Student: Which surface of the target does this minibinder cover? The target is the DNA binding domain of 6-O-methylguanine DNA methyltransferase from Micrococcaceae, and the binder has 88 residues.

Target sequence: MRTEYVEAVLALARLIPPGRVLAYGDLAELLGVGGPRQIGAVMSRYGSSVPWWRVLRASGQPPRCHEGRAREHYLAEDTPLHRGGEDAAECRVRMAAARWQPDDAAWDRIARLARQAAGTADVGSAPAVRGDEGNVSAP

Starting binder sequence: MKNKKLSKEELRKKFDKLDKESEESEEMDEVLGDYINKLQIRAYKKGKKEGLYSEELEKAKEAVKFFKESKKNGKSLEEIKKEFKKLQ

Predicted structure:
Amino acid sequence: MRTEYVEAVLALARLIPPGRVLAYGDLAELLGVGGPRQIGAVMSRYGSSVPWWRVLRASGQPPRCHEGRAREHYLAEDTPLHRGGEDAAECRVRMAAARWQPDDAAWDRIARLARQAAGTADVGSAPAVRGDEGNVSAP
Amino acid sequence: MKNKKLSKEELRKKFDKLDKESEESEEMDEVLGDYINKLQIRAYKKGKKEGLYSEELEKAKEAVKFFKESKKNGKSLEEIKKEFKKLQ
């Protein structure tokens, strides 16, 4: 999986505010490349340093194997939850209420991340953005 | 003949109403809410490129109406999902 794609997915996850969420398919739709499985793979492998609980299943179910930890985060952030989620395994986010609606500034950042995920760089940004200068100086 | 473009704020407000209506559809929230959100994302992307918001909004309105009427008519969730999938 390309580094630019992984970094775009993680950066997008970081943009999601407390108390808001996106489904895996939402990230894929926003980036315009890949699918929910590829988003899930990035989150599973590289997602520990981002607010991973804010990226979940379209059903509102938390990421597998982390339901209890996710529930703690949702409660701390006042994320809207369905009734009867006392058991962590039955915890479900109310997606209609919790789904993030990006503002204009966020949309502009998302558009840039989508270009990064596709592997298309803006004119004049290729050398400075890719870290090619770092490769010249680093082994 | 004139198709009115919606401002971003107007479009957001209309989609927010539809999202709240999908909430009333309990077990529908997964299917209907996800569909509405995908349409909202597409409408926003088109608006930045082409300035056309209304097609996706109308699809979302039709979906909400379909789910509400089907539930009111006593259809099971499985029946509604199956019929909705055929209309896609």

Tutor: The site spans helices and loops, including the target's Asp26, Glu29, Leu30, Ala58, His82, a stretch from Arg94 to Pro102, and Asp104 and Trp107. The starting design has no reliably predicted placement on the target. All structures and binding outcomes here are computational estimates, and none has been measured.

Student: What does mutating the binder's aspartate 19 to glutamine do?

Tutor: Asp19 is in helix 1, with no contacts that can be assigned. Predicted binding is improved, making this the best design so far. Gln19 rests against the target's Ala96, and a neutral amide probably suits that small nonpolar neighbor better than a charge does.

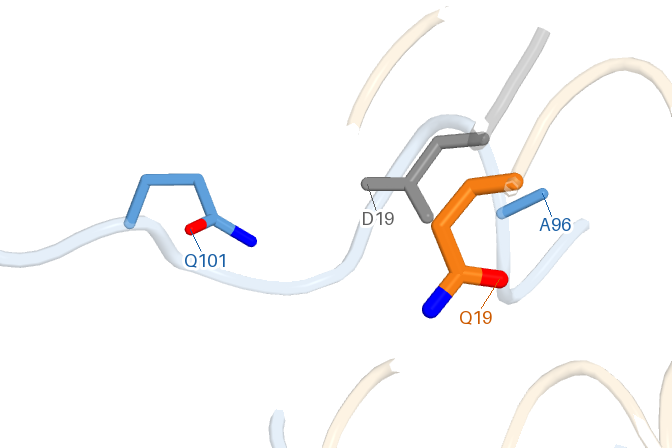
Aspartate 19 to glutamine near the target's Ala96 and Gln101, with the old side chain gray, the new one orange and target residues blue. The close-ups each come from a single predicted structure, whose polar contacts are dashed; some don't hold up in repeat predictions, and the text doesn't count them.

Student: With Gln19 kept, what about glutamate 23 to lysine?

Tutor: Glu23, in helix 1, forms a salt bridge with the target's Arg94 and lies against Ala96. Predicted affinity falls sharply, and the binder has no clear placement. The charge reversal likely turns attraction to Arg94 into repulsion.

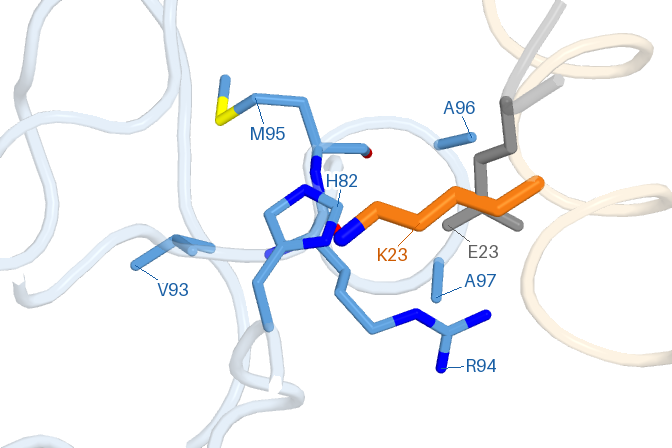
Glutamate 23 to lysine, overlaid on the earlier pose, with the target's Arg94 and Ala96.

Student: And glycine 33 to aspartate?

Tutor: Gly33, in helix 2, just grazes the target's Arg99. The mutation is computed to be strongly unfavorable, leaving no dependable pose. An acid near arginine looks attractive, but there may be no room for a side chain here.

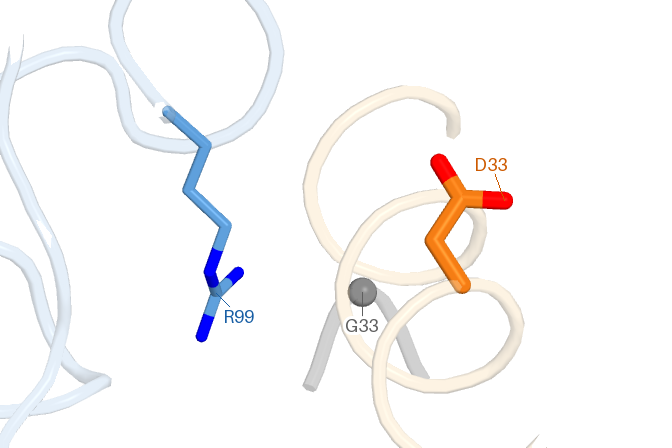
Glycine 33 to aspartate, overlaid on the earlier pose, with the target's Arg99.

Student: How does lysine 38 to asparagine fare?

Tutor: Lys38, in helix 2, lies against the target's Glu29. This design is expected to be a much weaker binder, and its placement is uncertain. Asparagine presumably lacks the reach and positive charge that suit this acidic patch.

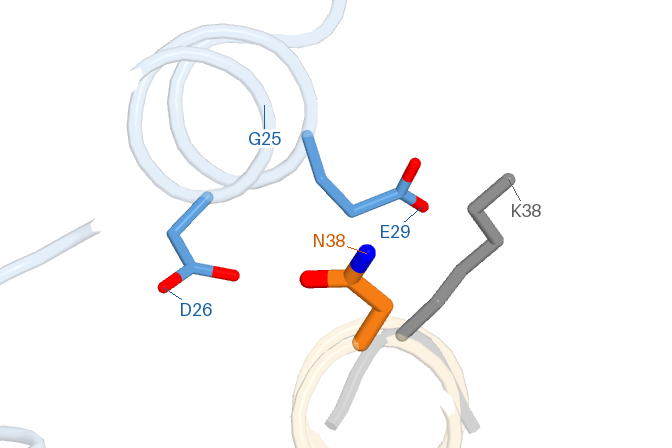
Lysine 38 to asparagine beside the target's Asp26 and Glu29.

Student: What happens with tyrosine 44 to tryptophan?

Tutor: Tyr44, in helix 2, sits against the target's Trp107. The mutation is predicted to weaken binding, and no clear pose emerges. Both side chains are aromatic, so the larger ring may simply fit less well.

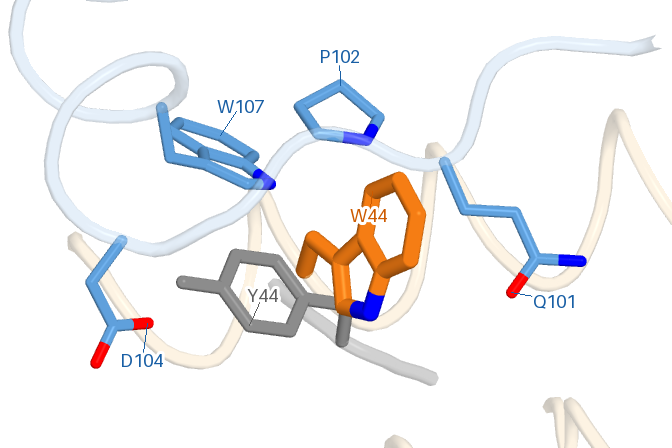
Tyrosine 44 to tryptophan near the target's Asp104 and Trp107.

Student: What about lysine 8 to asparagine?

Tutor: Lys8, in helix 1, makes a salt bridge with the target's Asp104. Predicted binding is essentially unchanged, and Lys8 stays. Asn8 has no lasting target contact, which suggests the bridge contributes little, as is common for charge pairs exposed to water.

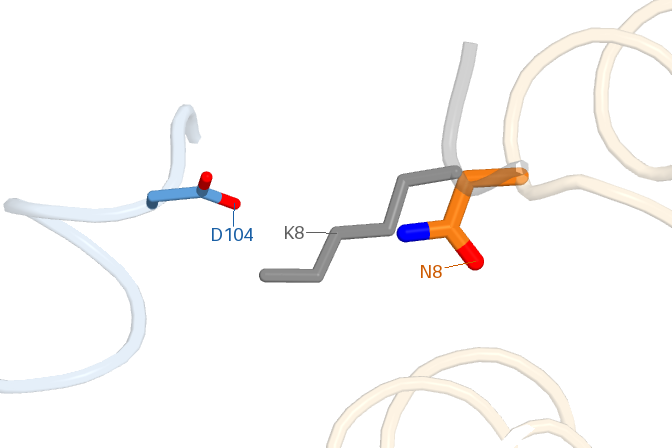
Lysine 8 to asparagine with the target's Asp104.

Student: And lysine 45 to leucine?

Tutor: Lys45, in helix 2, hydrogen bonds to the backbone of the target's Glu29 and leans on Trp107. Predicted binding is reduced, with no settled pose. Leucine could in principle lie against a ring, but its side chain cannot donate that hydrogen bond, which may explain the loss.

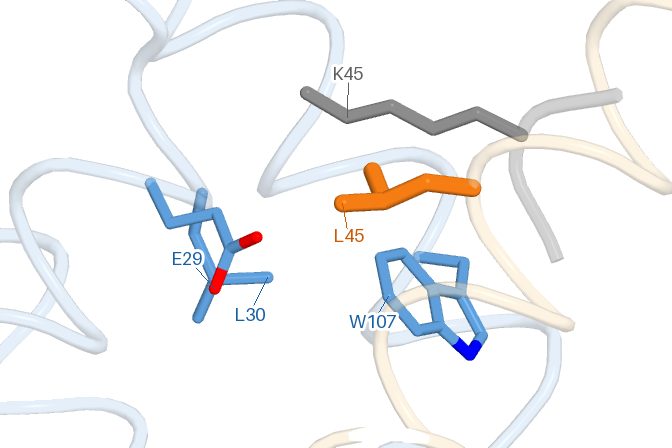
Lysine 45 to leucine near the target's Glu29, Leu30 and Trp107.

Student: What does glutamate 30 to serine do?

Tutor: Glu30, in helix 2, rests on the target's Ala58 and Ser59. Predicted affinity falls, and the placement becomes unreliable. Serine may be too short to cover that loop.

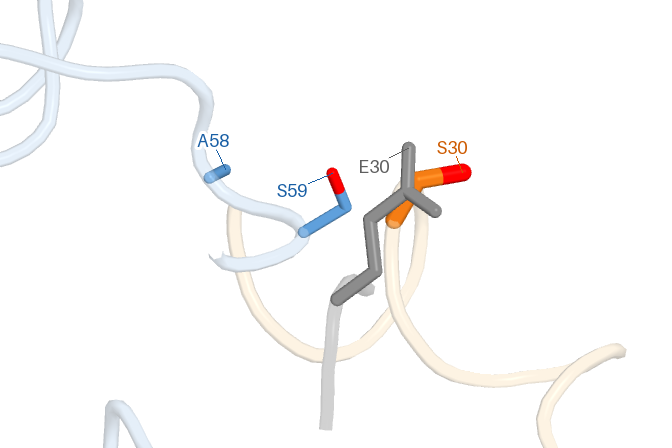
Glutamate 30 to serine beside the target's Ala58 and Ser59.

Student: How about aspartate 34 to tryptophan?

Tutor: Asp34, in helix 2, forms a salt bridge with the target's Arg99 and contacts Ala58, though it sits near the similarly charged Asp26. The mutation is predicted to weaken binding greatly, and no trustworthy pose remains. Added bulk and the lost bridge probably outweigh any relief from repulsion.

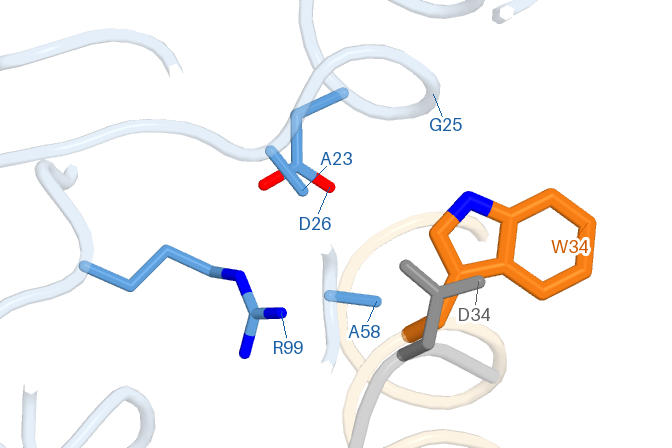
Aspartate 34 to tryptophan among the target's Asp26, Ala58 and Arg99.

Student: And glutamine 40 to arginine?

Tutor: Gln40, in helix 2, hydrogen bonds to the target's Gln101. Predicted affinity rises, so the best design so far now carries Gln19 and Arg40. Arg40 lies against Gln101 without that hydrogen bond, while the binder's Glu26 loses its contact and salt bridge with the target's Arg92. These contacts do not explain the gain, though positive charge may suit the site's acidic residues.

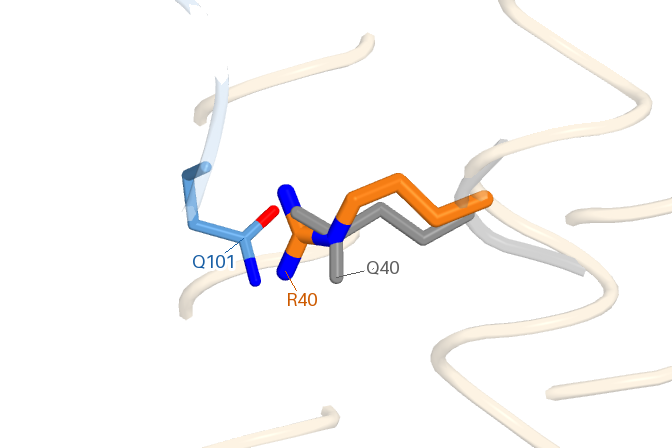
Glutamine 40 to arginine with the target's Gln101.

Student: On that design, what does asparagine 37 to glutamate do?

Tutor: Asn37, in helix 2, hydrogen bonds to the target's Asp26 and touches Arg99. Predicted binding is greatly reduced, with no clear placement. Glutamate probably replaces a hydrogen bond donor with a charge that Asp26 repels.

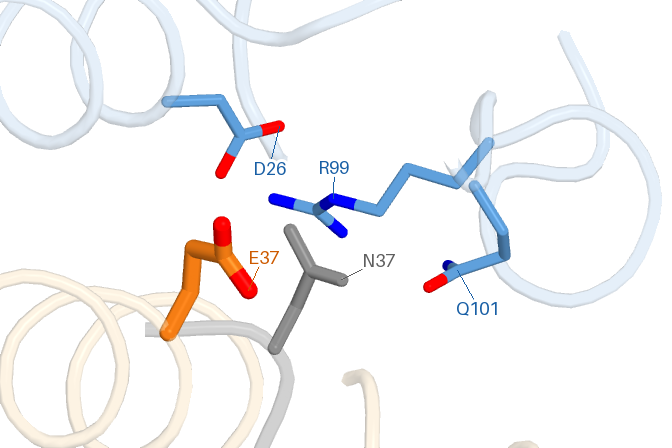
Asparagine 37 to glutamate, overlaid on the earlier pose, with the target's Asp26 and Arg99.

Student: What about glutamate 30 to lysine?

Tutor: In the best design so far, Glu30 rests on the target's Ser59. Lysine is computed to be highly unfavorable, and the pose is unresolved. The target's nearby Arg92 and Arg99 may repel it, which would fit a larger loss than neutral serine causes.

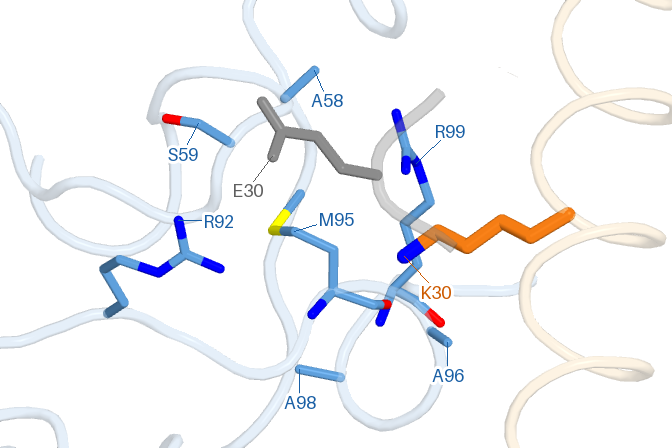
Glutamate 30 to lysine, overlaid on the earlier pose, with the target's Ser59, Arg92 and Arg99.

Student: What if a design combines glutamate 23 to aspartate, arginine 40 to tyrosine and lysine 45 to isoleucine?

Tutor: Glu23 contacts the target's Ala96, Arg40 meets its Gln101, and Lys45 hydrogen bonds to its Glu29 backbone. The combination is expected to be a far weaker binder, with no dependable placement. Losing the Lys45 hydrogen bond may contribute, but no single mutation can be blamed.

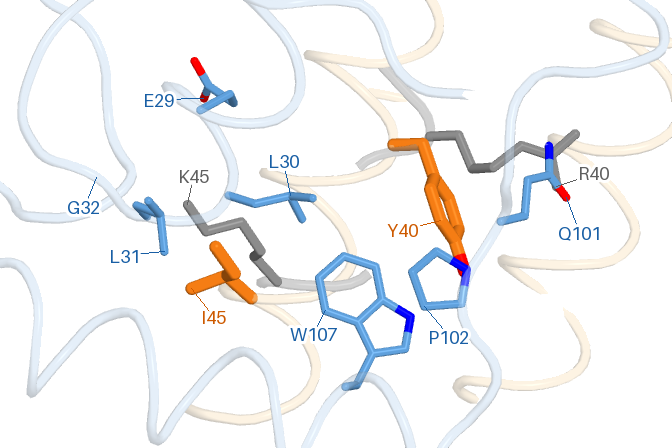
Lysine 45 to isoleucine and arginine 40 to tyrosine, with the target's Glu29, Gln101 and Trp107.

Student: How does glutamate 30 to serine fare with Arg40 present?

Tutor: Glu30 starts against the target's Ser59, and predicted binding is again reduced. This time there is a pose, in which Ser30 only brushes Ala58 and Ser59, supporting the idea that it lacks reach.

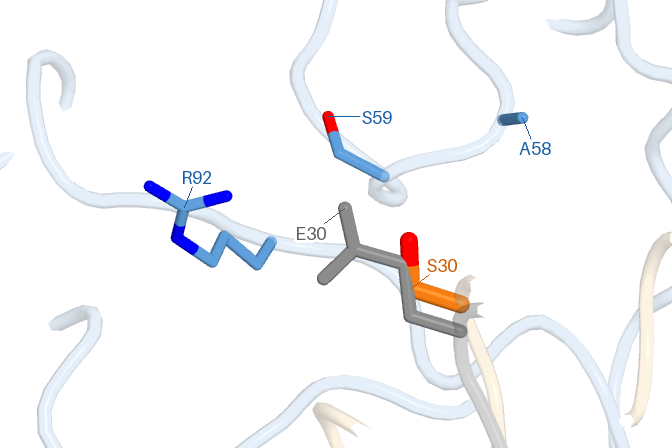
Glutamate 30 to serine with the target's Ala58, Ser59 and Arg92.

Student: And aspartate 34 to tryptophan in this background?

Tutor: Asp34 still pairs with the target's Arg99, touches Ala58 and sits near Asp26. Predicted affinity falls, though less steeply than before. Trp34 makes only glancing contact with the target's Gly25, Asp26, Ala58 and Arg99, so the ring apparently finds no pocket to compensate for the lost acid.

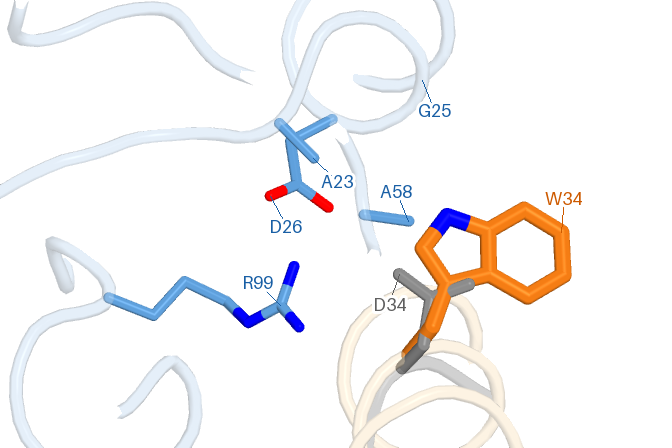
Aspartate 34 to tryptophan near the target's Gly25, Asp26, Ala58 and Arg99.

Student: What does arginine 12 to leucine do?

Tutor: Arg12, in helix 1, lightly touches the target's Gln101 and Pro102. Predicted binding is about the same, so Arg12 stays. Leu12 has no persistent target contact. Elsewhere, the binder's Glu26 gains a salt bridge to the target's Arg92, Ile41 meets its Trp107, and Tyr44 hydrogen bonds to its Asp104. Position 12 seems peripheral, and extra contacts need not raise predicted affinity.

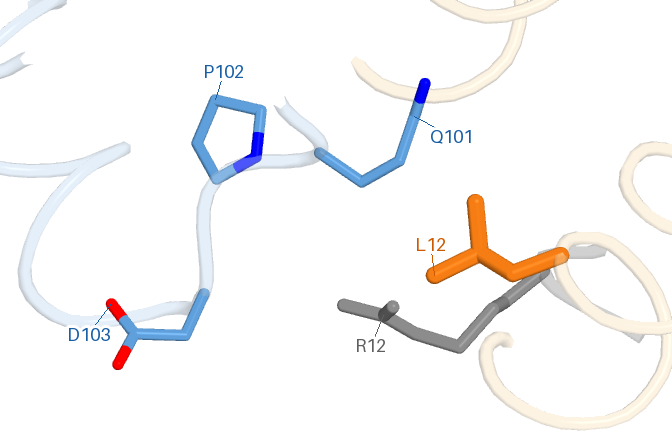
Arginine 12 to leucine near the target's Gln101, Pro102 and Asp103.

Student: What about aspartate 16 to glutamate, serine 22 to leucine and aspartate 34 to glutamate together?

Tutor: Asp16 and Ser22, in helix 1, have no lasting target contacts, while Asp34 has its Arg99 bridge and its neighbors Ala58 and Asp26 on the target. The combination is predicted to strengthen binding, and all three mutations join the best design so far.

Glu16 still makes no steady contact, Leu22 grazes the target's Ala96, and Glu34 stays near Asp26 but loses Ala58 and Arg99. The binder's Gln19 gains a hydrogen bond to the target's Ala96 backbone, and Glu26 gains one to its His82. The binder's Ile41 trades the target's Asp26 for Trp107, and Glu30 leaves Ser59. The interface may settle into a better fit, but the credit cannot be divided among the mutations.

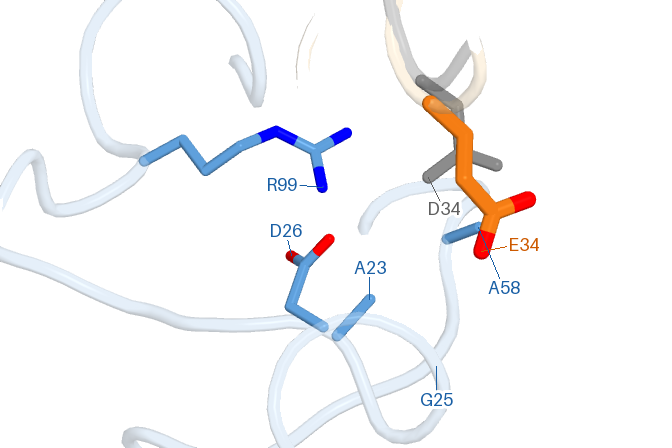
Aspartate 34 to glutamate among the target's Asp26, Ala58 and Arg99.

Student: How does lysine 45 to leucine fare on this design?

Tutor: Lys45 now hydrogen bonds to the backbone of the target's Glu29 and Leu30 and rests against Leu30. The mutation is again computed to be unfavorable. Leu45 only skims the target's Trp107, and the binder's Glu34 is no longer close to Asp26. The missing backbone hydrogen bonds remain the likely cause.

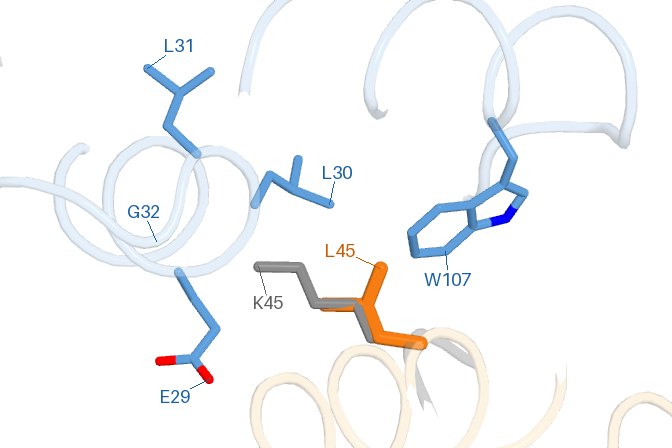
Lysine 45 to leucine with the target's Glu29, Leu30 and Trp107.

Student: And leucine 52 to phenylalanine?

Tutor: Leu52 lies in a binder loop without any stable target contact. Predicted binding is improved, and Phe52 is kept, although it has no such contact either. The binder's Lys45 now leans on the target's Trp107 instead of Leu30, and Glu34 is no longer near the target's Asp26. The effect may be indirect, through the binder's own packing, but the contacts do not establish that.

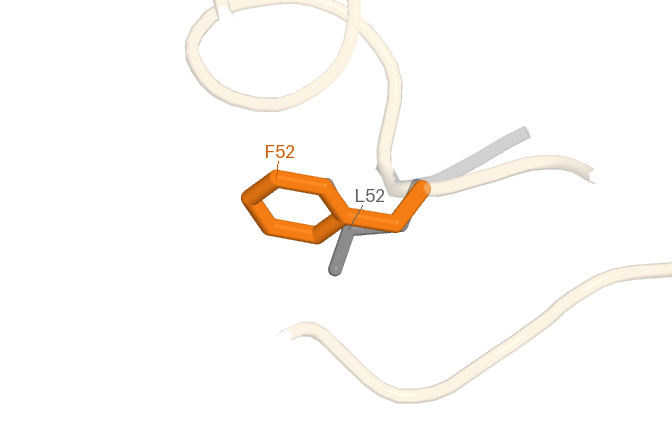
Leucine 52 to phenylalanine, with no target residue close enough to be drawn.

Student: Which design is best overall?

Tutor: The one carrying Glu16, Gln19, Leu22, Glu34, Arg40 and Phe52. It is expected to be a far stronger binder than the start, and its interface is predicted with confidence.

Final sequence: MKNKKLSKEELRKKFEKLQKELEESEEMDEVLGEYINKLRIRAYKKGKKEGFYSEELEKAKEAVKFFKESKKNGKSLEEIKKEFKKLQ

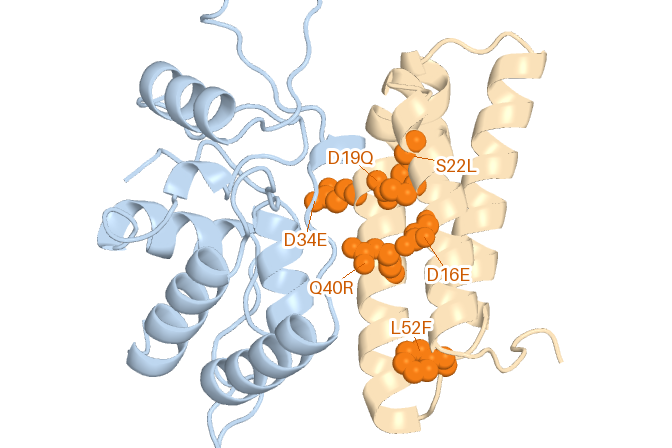
The whole final complex, with the target pale blue, the binder pale orange and side chains that differ from the start as orange spheres.

Student: So what does this target want from a binder?

Tutor: The predictions favor a largely polar interface carried by helix 2. The binder's Lys38 and Arg42 offer long, positive side chains to the target's Glu29, Asn37 offers a hydrogen bond to its Asp26, and Lys45 donates to its Glu29 and Leu30 backbone. Ile41, Tyr44 and Lys45 supply packing for the target's Trp107, while Arg40 lies against its Gln101. From helix 1, neutral Gln19 and acidic Glu23 suit the target's Ala96 and Arg94.

The binder's Lys8 and Arg12 end up paired with the target's Asp104, although each is replaceable in earlier designs. The contacts of Glu26 with the target's His82, Asp29 with its Ala96, and Lys48 with its Asp108 are untested by mutation, as are those of Ile41 and Arg42. Away from the interface, phenylalanine is favored over leucine at binder position 52.

The predictions also favor keeping the binder's Glu30, Gly33 and an acid at 34. They disfavor lysine at 23 or 30, an acid at 33 or 37, short neutral side chains at 30 or 38, tryptophan at 34 or 44, and a purely hydrophobic side chain at 45.